# Fitting a minibinder to a bacterial clan AA aspartic protease

How can a small helical protein cover greasy side chains while accommodating the charges beside them? This site on a bacterial clan AA aspartic protease poses that problem, mixing exposed tryptophan, valine and methionine with lysine, arginine and glutamate.

Target sequence: MTGTEKYTFQYRQQNRRAVTIGEIRASVTLENSGDREDVHRGDRVEADVRRTTVEGVVDTGAVSLAIPDEIATELGLRYEGTRTVVYADERREERPVTKVTIEIGNLATWTEAIVGPAGSQVPIGQVVLAMLDLVADCRNRTLTPRHPEGPVLAIR

Starting binder, 65 residues: MLDPEELYQIIAEYLAEHDNDELRGQLAFVQPFLYSKDPDEREFARKMMRVLARVYGIPEAFLLR

Computed backbone of the complex, before any changes:
Amino acid sequence: MTGTEKYTFQYRQQNRRAVTIGEIRASVTLENSGDREDVHRGDRVEADVRRTTVEGVVDTGAVSLAIPDEIATELGLRYEGTRTVVYADERREERPVTKVTIEIGNLATWTEAIVGPAGSQVPIGQVVLAMLDLVADCRNRTLTPRHPEGPVLAIR
Amino acid sequence: MLDPEELYQIIAEYLAEHDNDELRGQLAFVQPFLYSKDPDEREFARKMMRVLARVYGIPEAFLLR
Repeated sequence: MTGTEKYTFQYRQQNRRAVTIGEIRASVTLENSGDREDVHRGDRVEADVRRTTVEGVVDTGAVSLAIPDEIATELGLRYEGTRTVVYADERREERPVTKVTIEIGNLATWTEAIVGPAGSQVPIGQVVLAMLDLVADCRNRTLTPRHPEGPVLAIR
Repeated sequence: MLDPEELYQIIAEYLAEHDNDELRGQLAFVQPFLYSKDPDEREFARKMMRVLARVYGIPEAFLLR
């Protein structure tokens, strides 16, 4: 092994057709995790936590969450390393990774996210789905908690 | 029940045999939470380690070695 094998996150363009079996979209709130920690320490008021709500798309073919560059900038997220990404046109690029808090419904978790190019989608990958214990139903296009009265897993 | 540090070691041993850059990155992301004095951060690490094992299909038999 020459040590050049890297996990490649494949970005997928959103299907713009009116009906696509299996595509699940969900409202997600993304939040600067450090700002939330500052609130818990009494160093920041709730209104000043950098957060935004966007549409995400469930992508069970992806492992990691990805967020576009403009959202990472808006939230003031710090970059913690890079990952190699293969785009739909097969170009390869190293993209930053960052820590972010993601909230779906009343469930939230810290997670690593790949910072995608400006204008890219927000694929919700397997790690977020598993951390929040969400069930994707591609036939009914729903995203629901596996245990509706289960514990909140968020660290907020 | 395995401690988060034990899960970390098992996943790290799995990586030595099944190289995967994204799993390595995810493991590095979680590692600081394992040693946090905050019990909520340690619980996050425990859950994330279980999730990573499940997402990457790390076999139970490997965990028992």

All structures and binding outcomes here are computed predictions, and none has been measured.

Initially, the binder's second helix lays Phe29 and Phe33 against the target's Trp110. Its third helix sets Phe44, Met48, Val51 and Val55 along the target's Trp110, Met131, Val127 and Val63. Every mutation is in the binder, and each mutant is compared with the template, the best design so far.

## Aspartate in place of Glu22, isoleucine in place of Phe29, arginine in place of Phe33

Can helix 2 trade away two rings and shorten an acid?

Result: The mutant scores below the template. Asp22 loses the hydrogen bonds to the target's Ser64. Phe29 covered the target's Lys99, Trp110, Thr111 and Glu112, while Ile29 keeps only Glu112. Arg33 pairs with the target's Glu80 but approaches its like-charged Lys99.

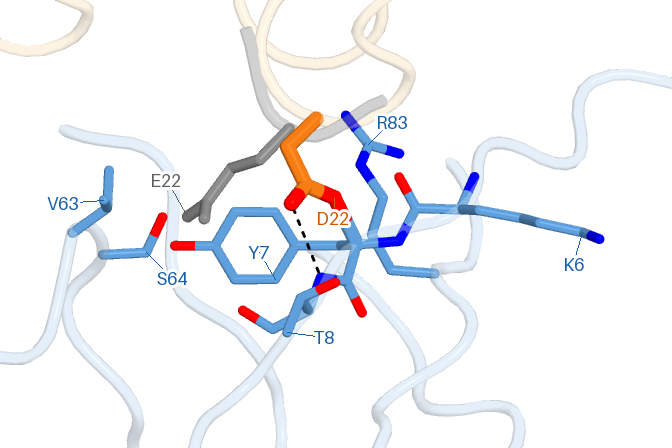
Aspartate (orange) replaces Glu22 (gray), with target residues including Tyr7, Val63 and Ser64 in blue. Throughout, dashed lines are the polar contacts of just the one model drawn; the text counts only contacts that most of the models share.

## Asparagine in place of Gly25, methionine in place of Glu41

What do two neutral side chains bring?

Result: The mutant scores level with the template, which stays. Met41 removes a likely repulsion from the target's Glu37 and still touches its Trp110. Asn25, like glycine, hardly engages the target, and the binder's Glu22 loses a hydrogen bond.

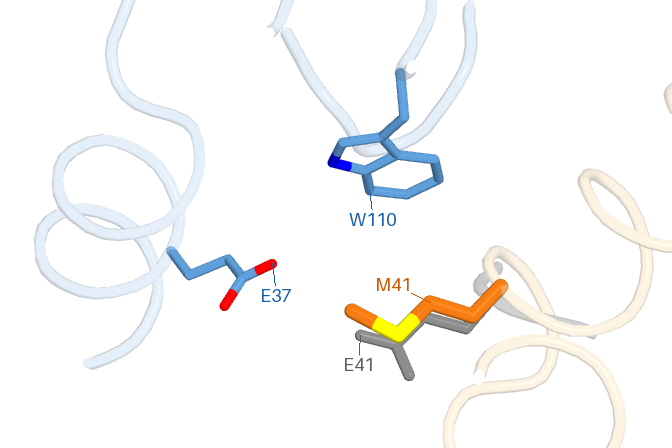
Methionine replaces Glu41 beside target Glu37 and Trp110.

## Arginine in place of Glu22, methionine in place of Phe33

How does helix 2 take a charge reversal and a flexible chain?

Result: This one scores far below the template. Arg22 abandons the target's Ser64 for a salt bridge with its Glu5, and the binder shifts. Met33 still meets the target's Trp110, though perhaps less snugly than a flat ring.

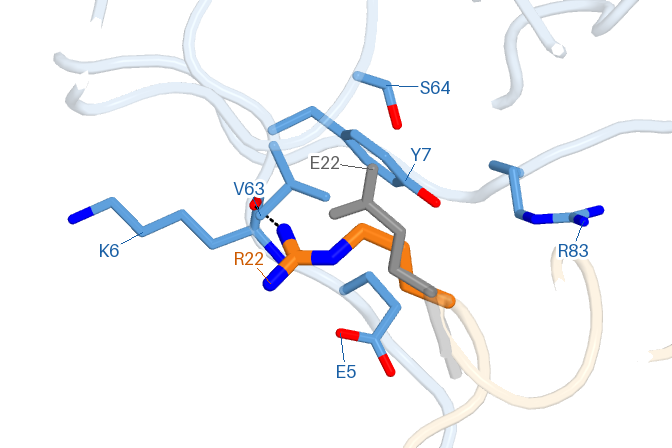
Arginine replaces Glu22 near target Glu5, Tyr7 and Ser64.

## Histidine in place of Phe29, isoleucine in place of Phe44

What if both helices exchange a phenylalanine?

Result: The pair scores below the template. His29 hydrogen-bonds to the target's Glu112 but loses its Thr111. Ile44 leaves the target's Met131 for Leu153 and Ile155. The new polar contact may not repay the altered packing.

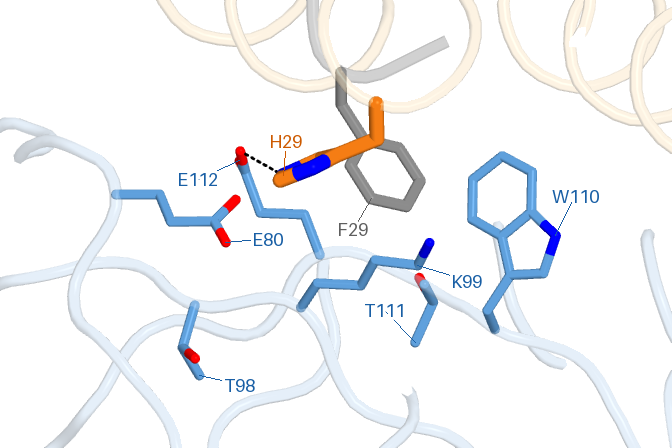
Histidine replaces Phe29 among target Lys99, Trp110, Thr111 and Glu112.

## Glutamine in place of Phe33, glutamate in place of Met48, serine in place of Val55

Can three positions turn polar together?

Result: The mutant scores far below the template, with no reliable placement. The old side chains covered the target's Trp110, Val127, Met131 and Val63. Burying polar groups there would probably strip their water without offering good partners.

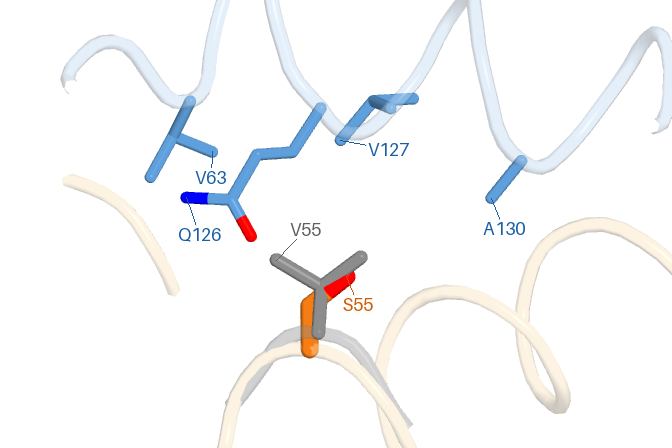
Serine replaces Val55 near target Val63 and Gln126, overlaid on the earlier pose.

## Glutamate in place of Asp21, isoleucine in place of Glu41

What follows from lengthening one acid and removing another?

Result: The mutant scores above the template and becomes the new one. Asp21 only grazed the target's Arg83, whereas the longer Glu21 forms a salt bridge with its Arg92. Ile41 packs on the target's Trp110 with no charge to repel its Glu37. The binder's Gly25 backbone gains a hydrogen bond to Arg83, while Glu22 releases the target's Ser64. Either mutation, or both, could explain the gain.

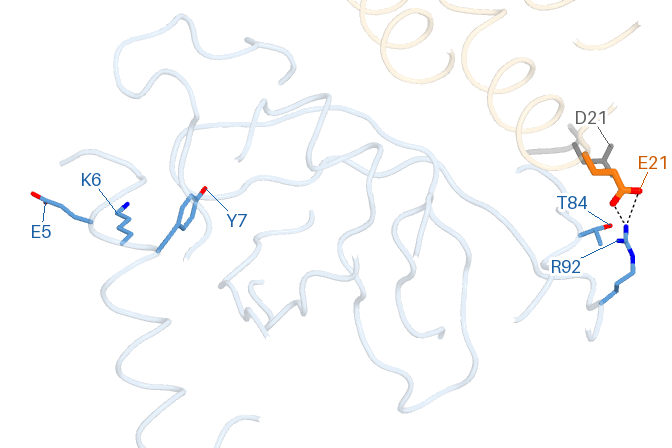
Glutamate replaces Asp21 near target Thr84 and Arg92.

## Glutamine in place of Glu22, tyrosine in place of Phe33

How do two conservative swaps fare?

Result: They score below the new template. Tyr33 keeps the target's Trp110 and turns a packing contact with its Lys99 into a hydrogen bond. Position 22 remains marginal. These contacts do not explain the decline.

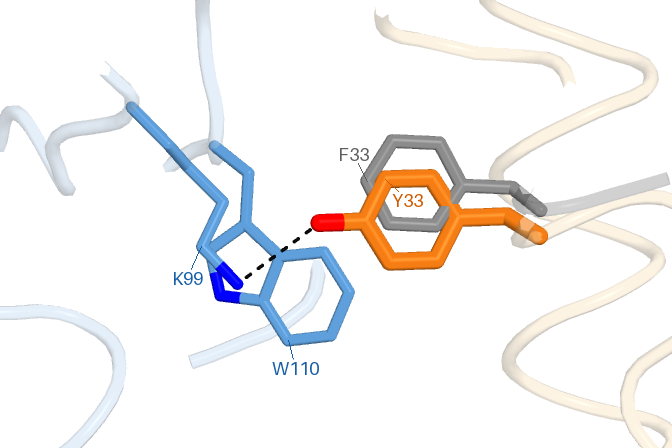
Tyrosine replaces Phe33 beside target Lys99 and Trp110.

## Threonine in place of Glu21, aspartate in place of Gln26, methionine in place of Ile41

Can the negative charge move along helix 2?

Result: The mutant scores far below the template and sits differently. Thr21 loses the bridge to the target's Arg92. Asp26 exchanges the target's Ser64 for a bridge to Arg83, but nears its like-charged Glu112. Met41 retains the tryptophan contact.

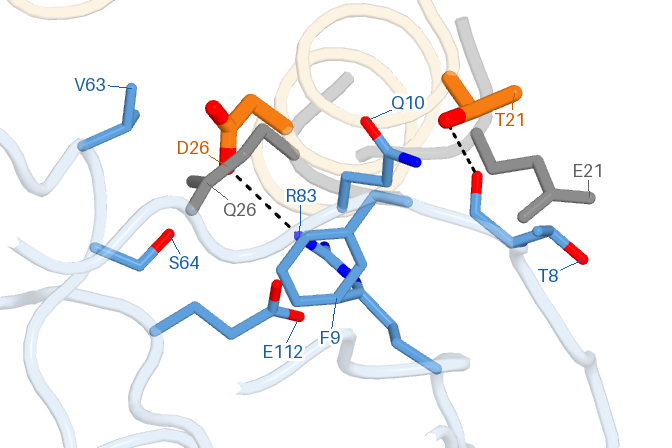
Aspartate replaces Gln26 and threonine replaces Glu21, with target Ser64, Arg83 and Glu112.

## Glutamine in place of Gly25, isoleucine in place of Phe44, tyrosine in place of Val55

What happens when bulk is redistributed?

Result: The design scores far below the template, its position uncertain. Gly25 lay against the target's Arg83, and Val55 against its Val63 and Gln126. Larger residues may crowd both spots, while position 44 loses its ring.

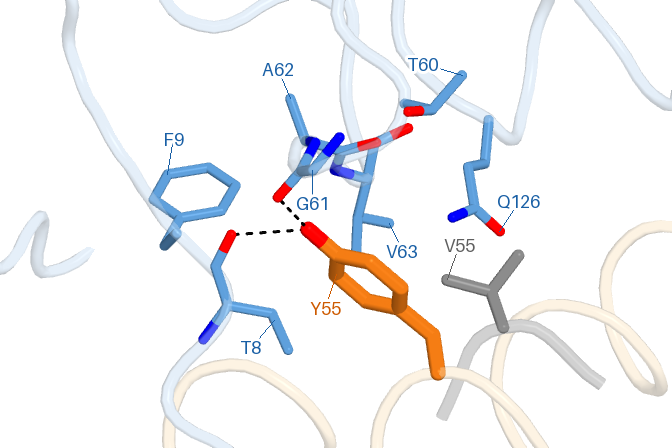
Tyrosine replaces Val55 near target Val63 and Gln126.

## Threonine in place of Glu21, isoleucine in place of Glu22, arginine in place of Tyr56

How about two fewer acids and one more base?

Result: This mutant scores far below the template and finds no dependable pose. It removes the acid that paired with the target's Arg92 and the ring that covered its Val63, a poor partner for arginine.

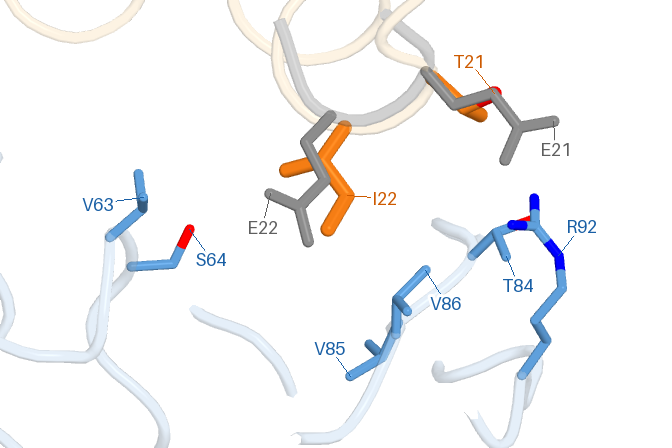
Isoleucine replaces Glu22 and threonine replaces Glu21 near target Val63 and Arg92, overlaid on the earlier pose.

## Isoleucine in place of Lys47, tyrosine in place of Val55, asparagine in place of Tyr56

Can helix 3 carry its tyrosine one position earlier?

Result: The mutant scores far below the template, with no trustworthy arrangement. Isoleucine cannot reproduce Lys47's hydrogen bond to the target's Met131 backbone, and both residues that covered the target's Val63 change shape.

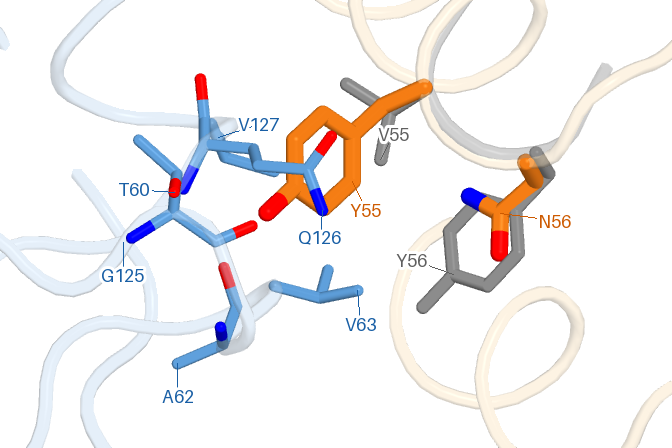
Tyrosine replaces Val55 and asparagine replaces Tyr56 near target Val63 and Gln126, overlaid on the earlier pose.

## Tyrosine in place of Phe29, leucine in place of Ile41, leucine in place of Lys47

What do a hydroxyl and two leucines offer?

Result: Together they score far below the template, and the binder cannot be placed reliably. Leu47 cannot donate lysine's hydrogen bond, and the Tyr29 hydroxyl may fit poorly by the target's Thr111, but neither effect is isolated.

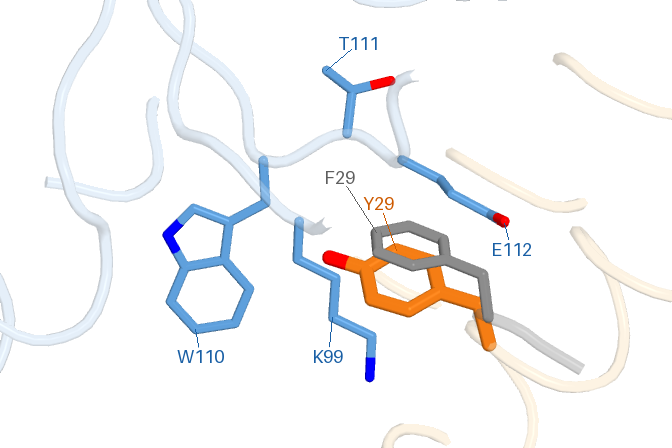
Tyrosine replaces Phe29 among target Lys99, Trp110, Thr111 and Glu112.

## Arginine in place of Phe29, proline in place of Ile41

How do a positive charge and a constrained backbone combine?

Result: The combination scores far below the template. Arg29 bridges the target's Glu80 and Glu112, but the binder shifts and loses its hydrogen bond to the target's Arg83. Pro41 leaves the target's Trp110 and may distort helix 3.

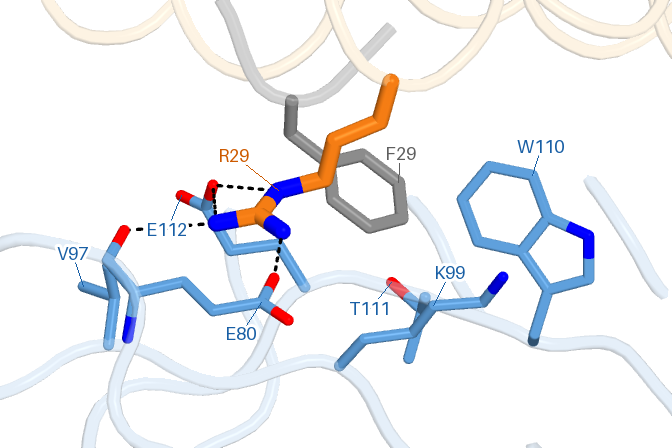
Arginine replaces Phe29 near target Glu80, Trp110 and Glu112.

## Alanine in place of Gly25, valine in place of Ala28, phenylalanine in place of Leu52

Is there room for three larger nonpolar residues?

Result: The mutant scores far below the template. Ala25 packs on the target's Arg83 instead of hydrogen-bonding, and Val28 finds no lasting partner. Phe52 reaches the target's Val127 as the binder's Met48 loses it, suggesting displacement of existing packing.

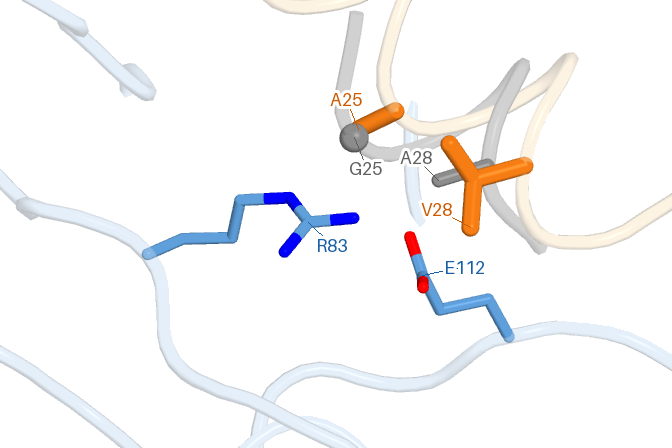
Alanine replaces Gly25 and valine replaces Ala28 near target Arg83 and Glu112.

## Proline in place of Glu21, tryptophan in place of Val51

What do two very different rings do?

Result: They score far below the template, leaving the pose unresolved. Proline cannot pair with the target's Arg92. Val51 nestled among the target's Val127, Ala130 and Met131, where tryptophan is probably too large.

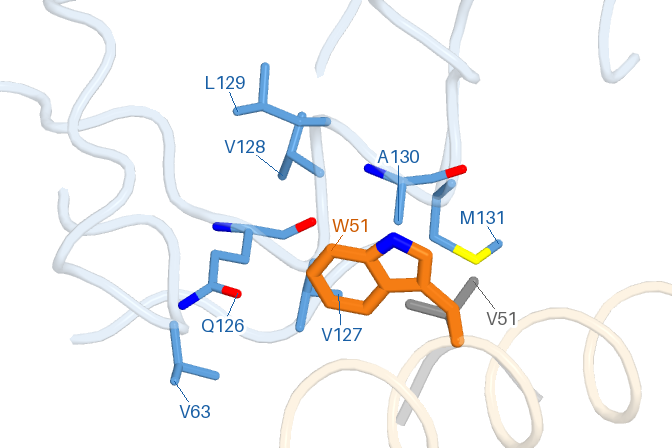
Tryptophan replaces Val51 near target Val127, Ala130 and Met131, overlaid on the earlier pose.

## Glutamine in place of Glu22, serine in place of Ala28, tyrosine in place of Phe33

What if serine joins a pair tried earlier?

Result: The mutant scores above the template, and all three mutations carry forward. Gln22 now packs on the target's Glu5, and Tyr33 again hydrogen-bonds to its Lys99. Ser28 is the only difference from the earlier pair, so it appears decisive in this combination. It merely brushes the target's Arg83, as alanine did, leaving the reason unclear.

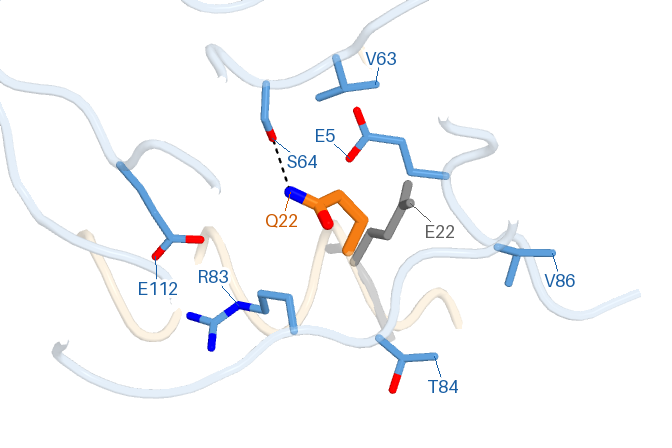
Glutamine replaces Glu22 near target Glu5, Val63 and Ser64.

## Alanine in place of Leu23, isoleucine in place of Asp40, leucine in place of Phe44

How does an all-aliphatic set of replacements fare?

Result: It scores far below the updated template. Leu44 leaves the target's Trp110 and Met131 for Leu153, Ala154 and Ile155, and the binder's Ile41 also loses Trp110. Ala23 and Ile40 make no stable contact to compensate.

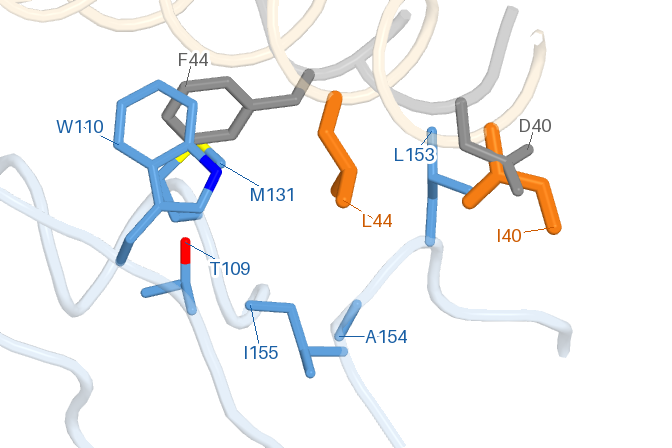
Leucine replaces Phe44 and isoleucine replaces Asp40 near target Trp110, Met131 and Ile155.

## Isoleucine in place of Asp40, leucine in place of Phe44, tyrosine in place of Met48

Can helix 3 move its ring one turn along?

Result: The mutant scores far below the template. Tyr48 keeps methionine's partners and adds hydrogen bonds to the target's Thr111 and Glu112 backbone. Yet Leu44 loses the target's Met131 and Ile40 stays unengaged, so extra bonds evidently guarantee no gain.

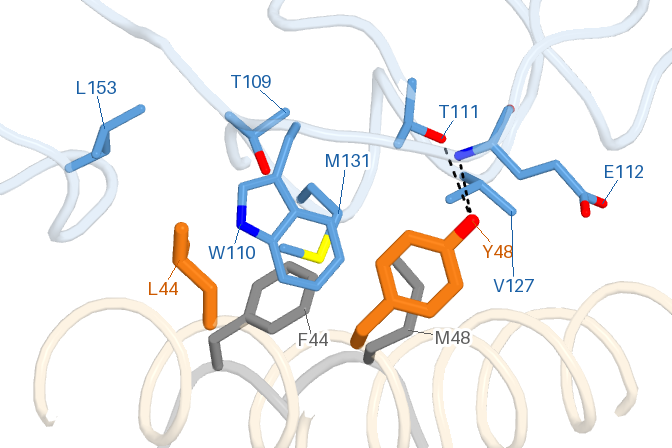
Tyrosine replaces Met48 and leucine replaces Phe44 near target Trp110, Thr111 and Met131.

## What this target wants

The best design carries Glu21, Gln22, Ser28, Tyr33 and Ile41. It scores above the start, with a confidently predicted interface.

Final binder: MLDPEELYQIIAEYLAEHDNEQLRGQLSFVQPYLYSKDPDIREFARKMMRVLARVYGIPEAFLLR

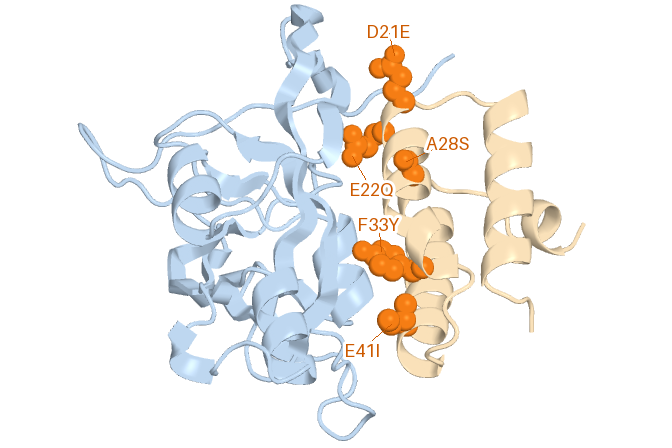
The final complex shows the target in pale blue, the binder in pale orange and changed side chains as orange spheres.

The predictions favor an aromatic cover for the target's Trp110, made of the binder's Phe29, Tyr33 and Phe44 and flanked by nonpolar Ile41. They favor flexible Met48 and compact Val51 over the target's Val127 and Met131, and Val55 and Tyr56 over its Val63.

At the rim, they favor a long acid at binder position 21 for the target's Arg92, glycine at 25 beside its Arg83, Gln26 for its Ser64, and Lys47 for its Met131 backbone. Gln22 and Tyr33 are favored only with Ser28.

They disfavor replacing Phe29 or Phe44, enlarging positions 51 and 55, making the greasy face polar, introducing proline into the helices, and giving up packing for salt bridges. Because every mutant combines mutations, these preferences for individual positions remain inferences.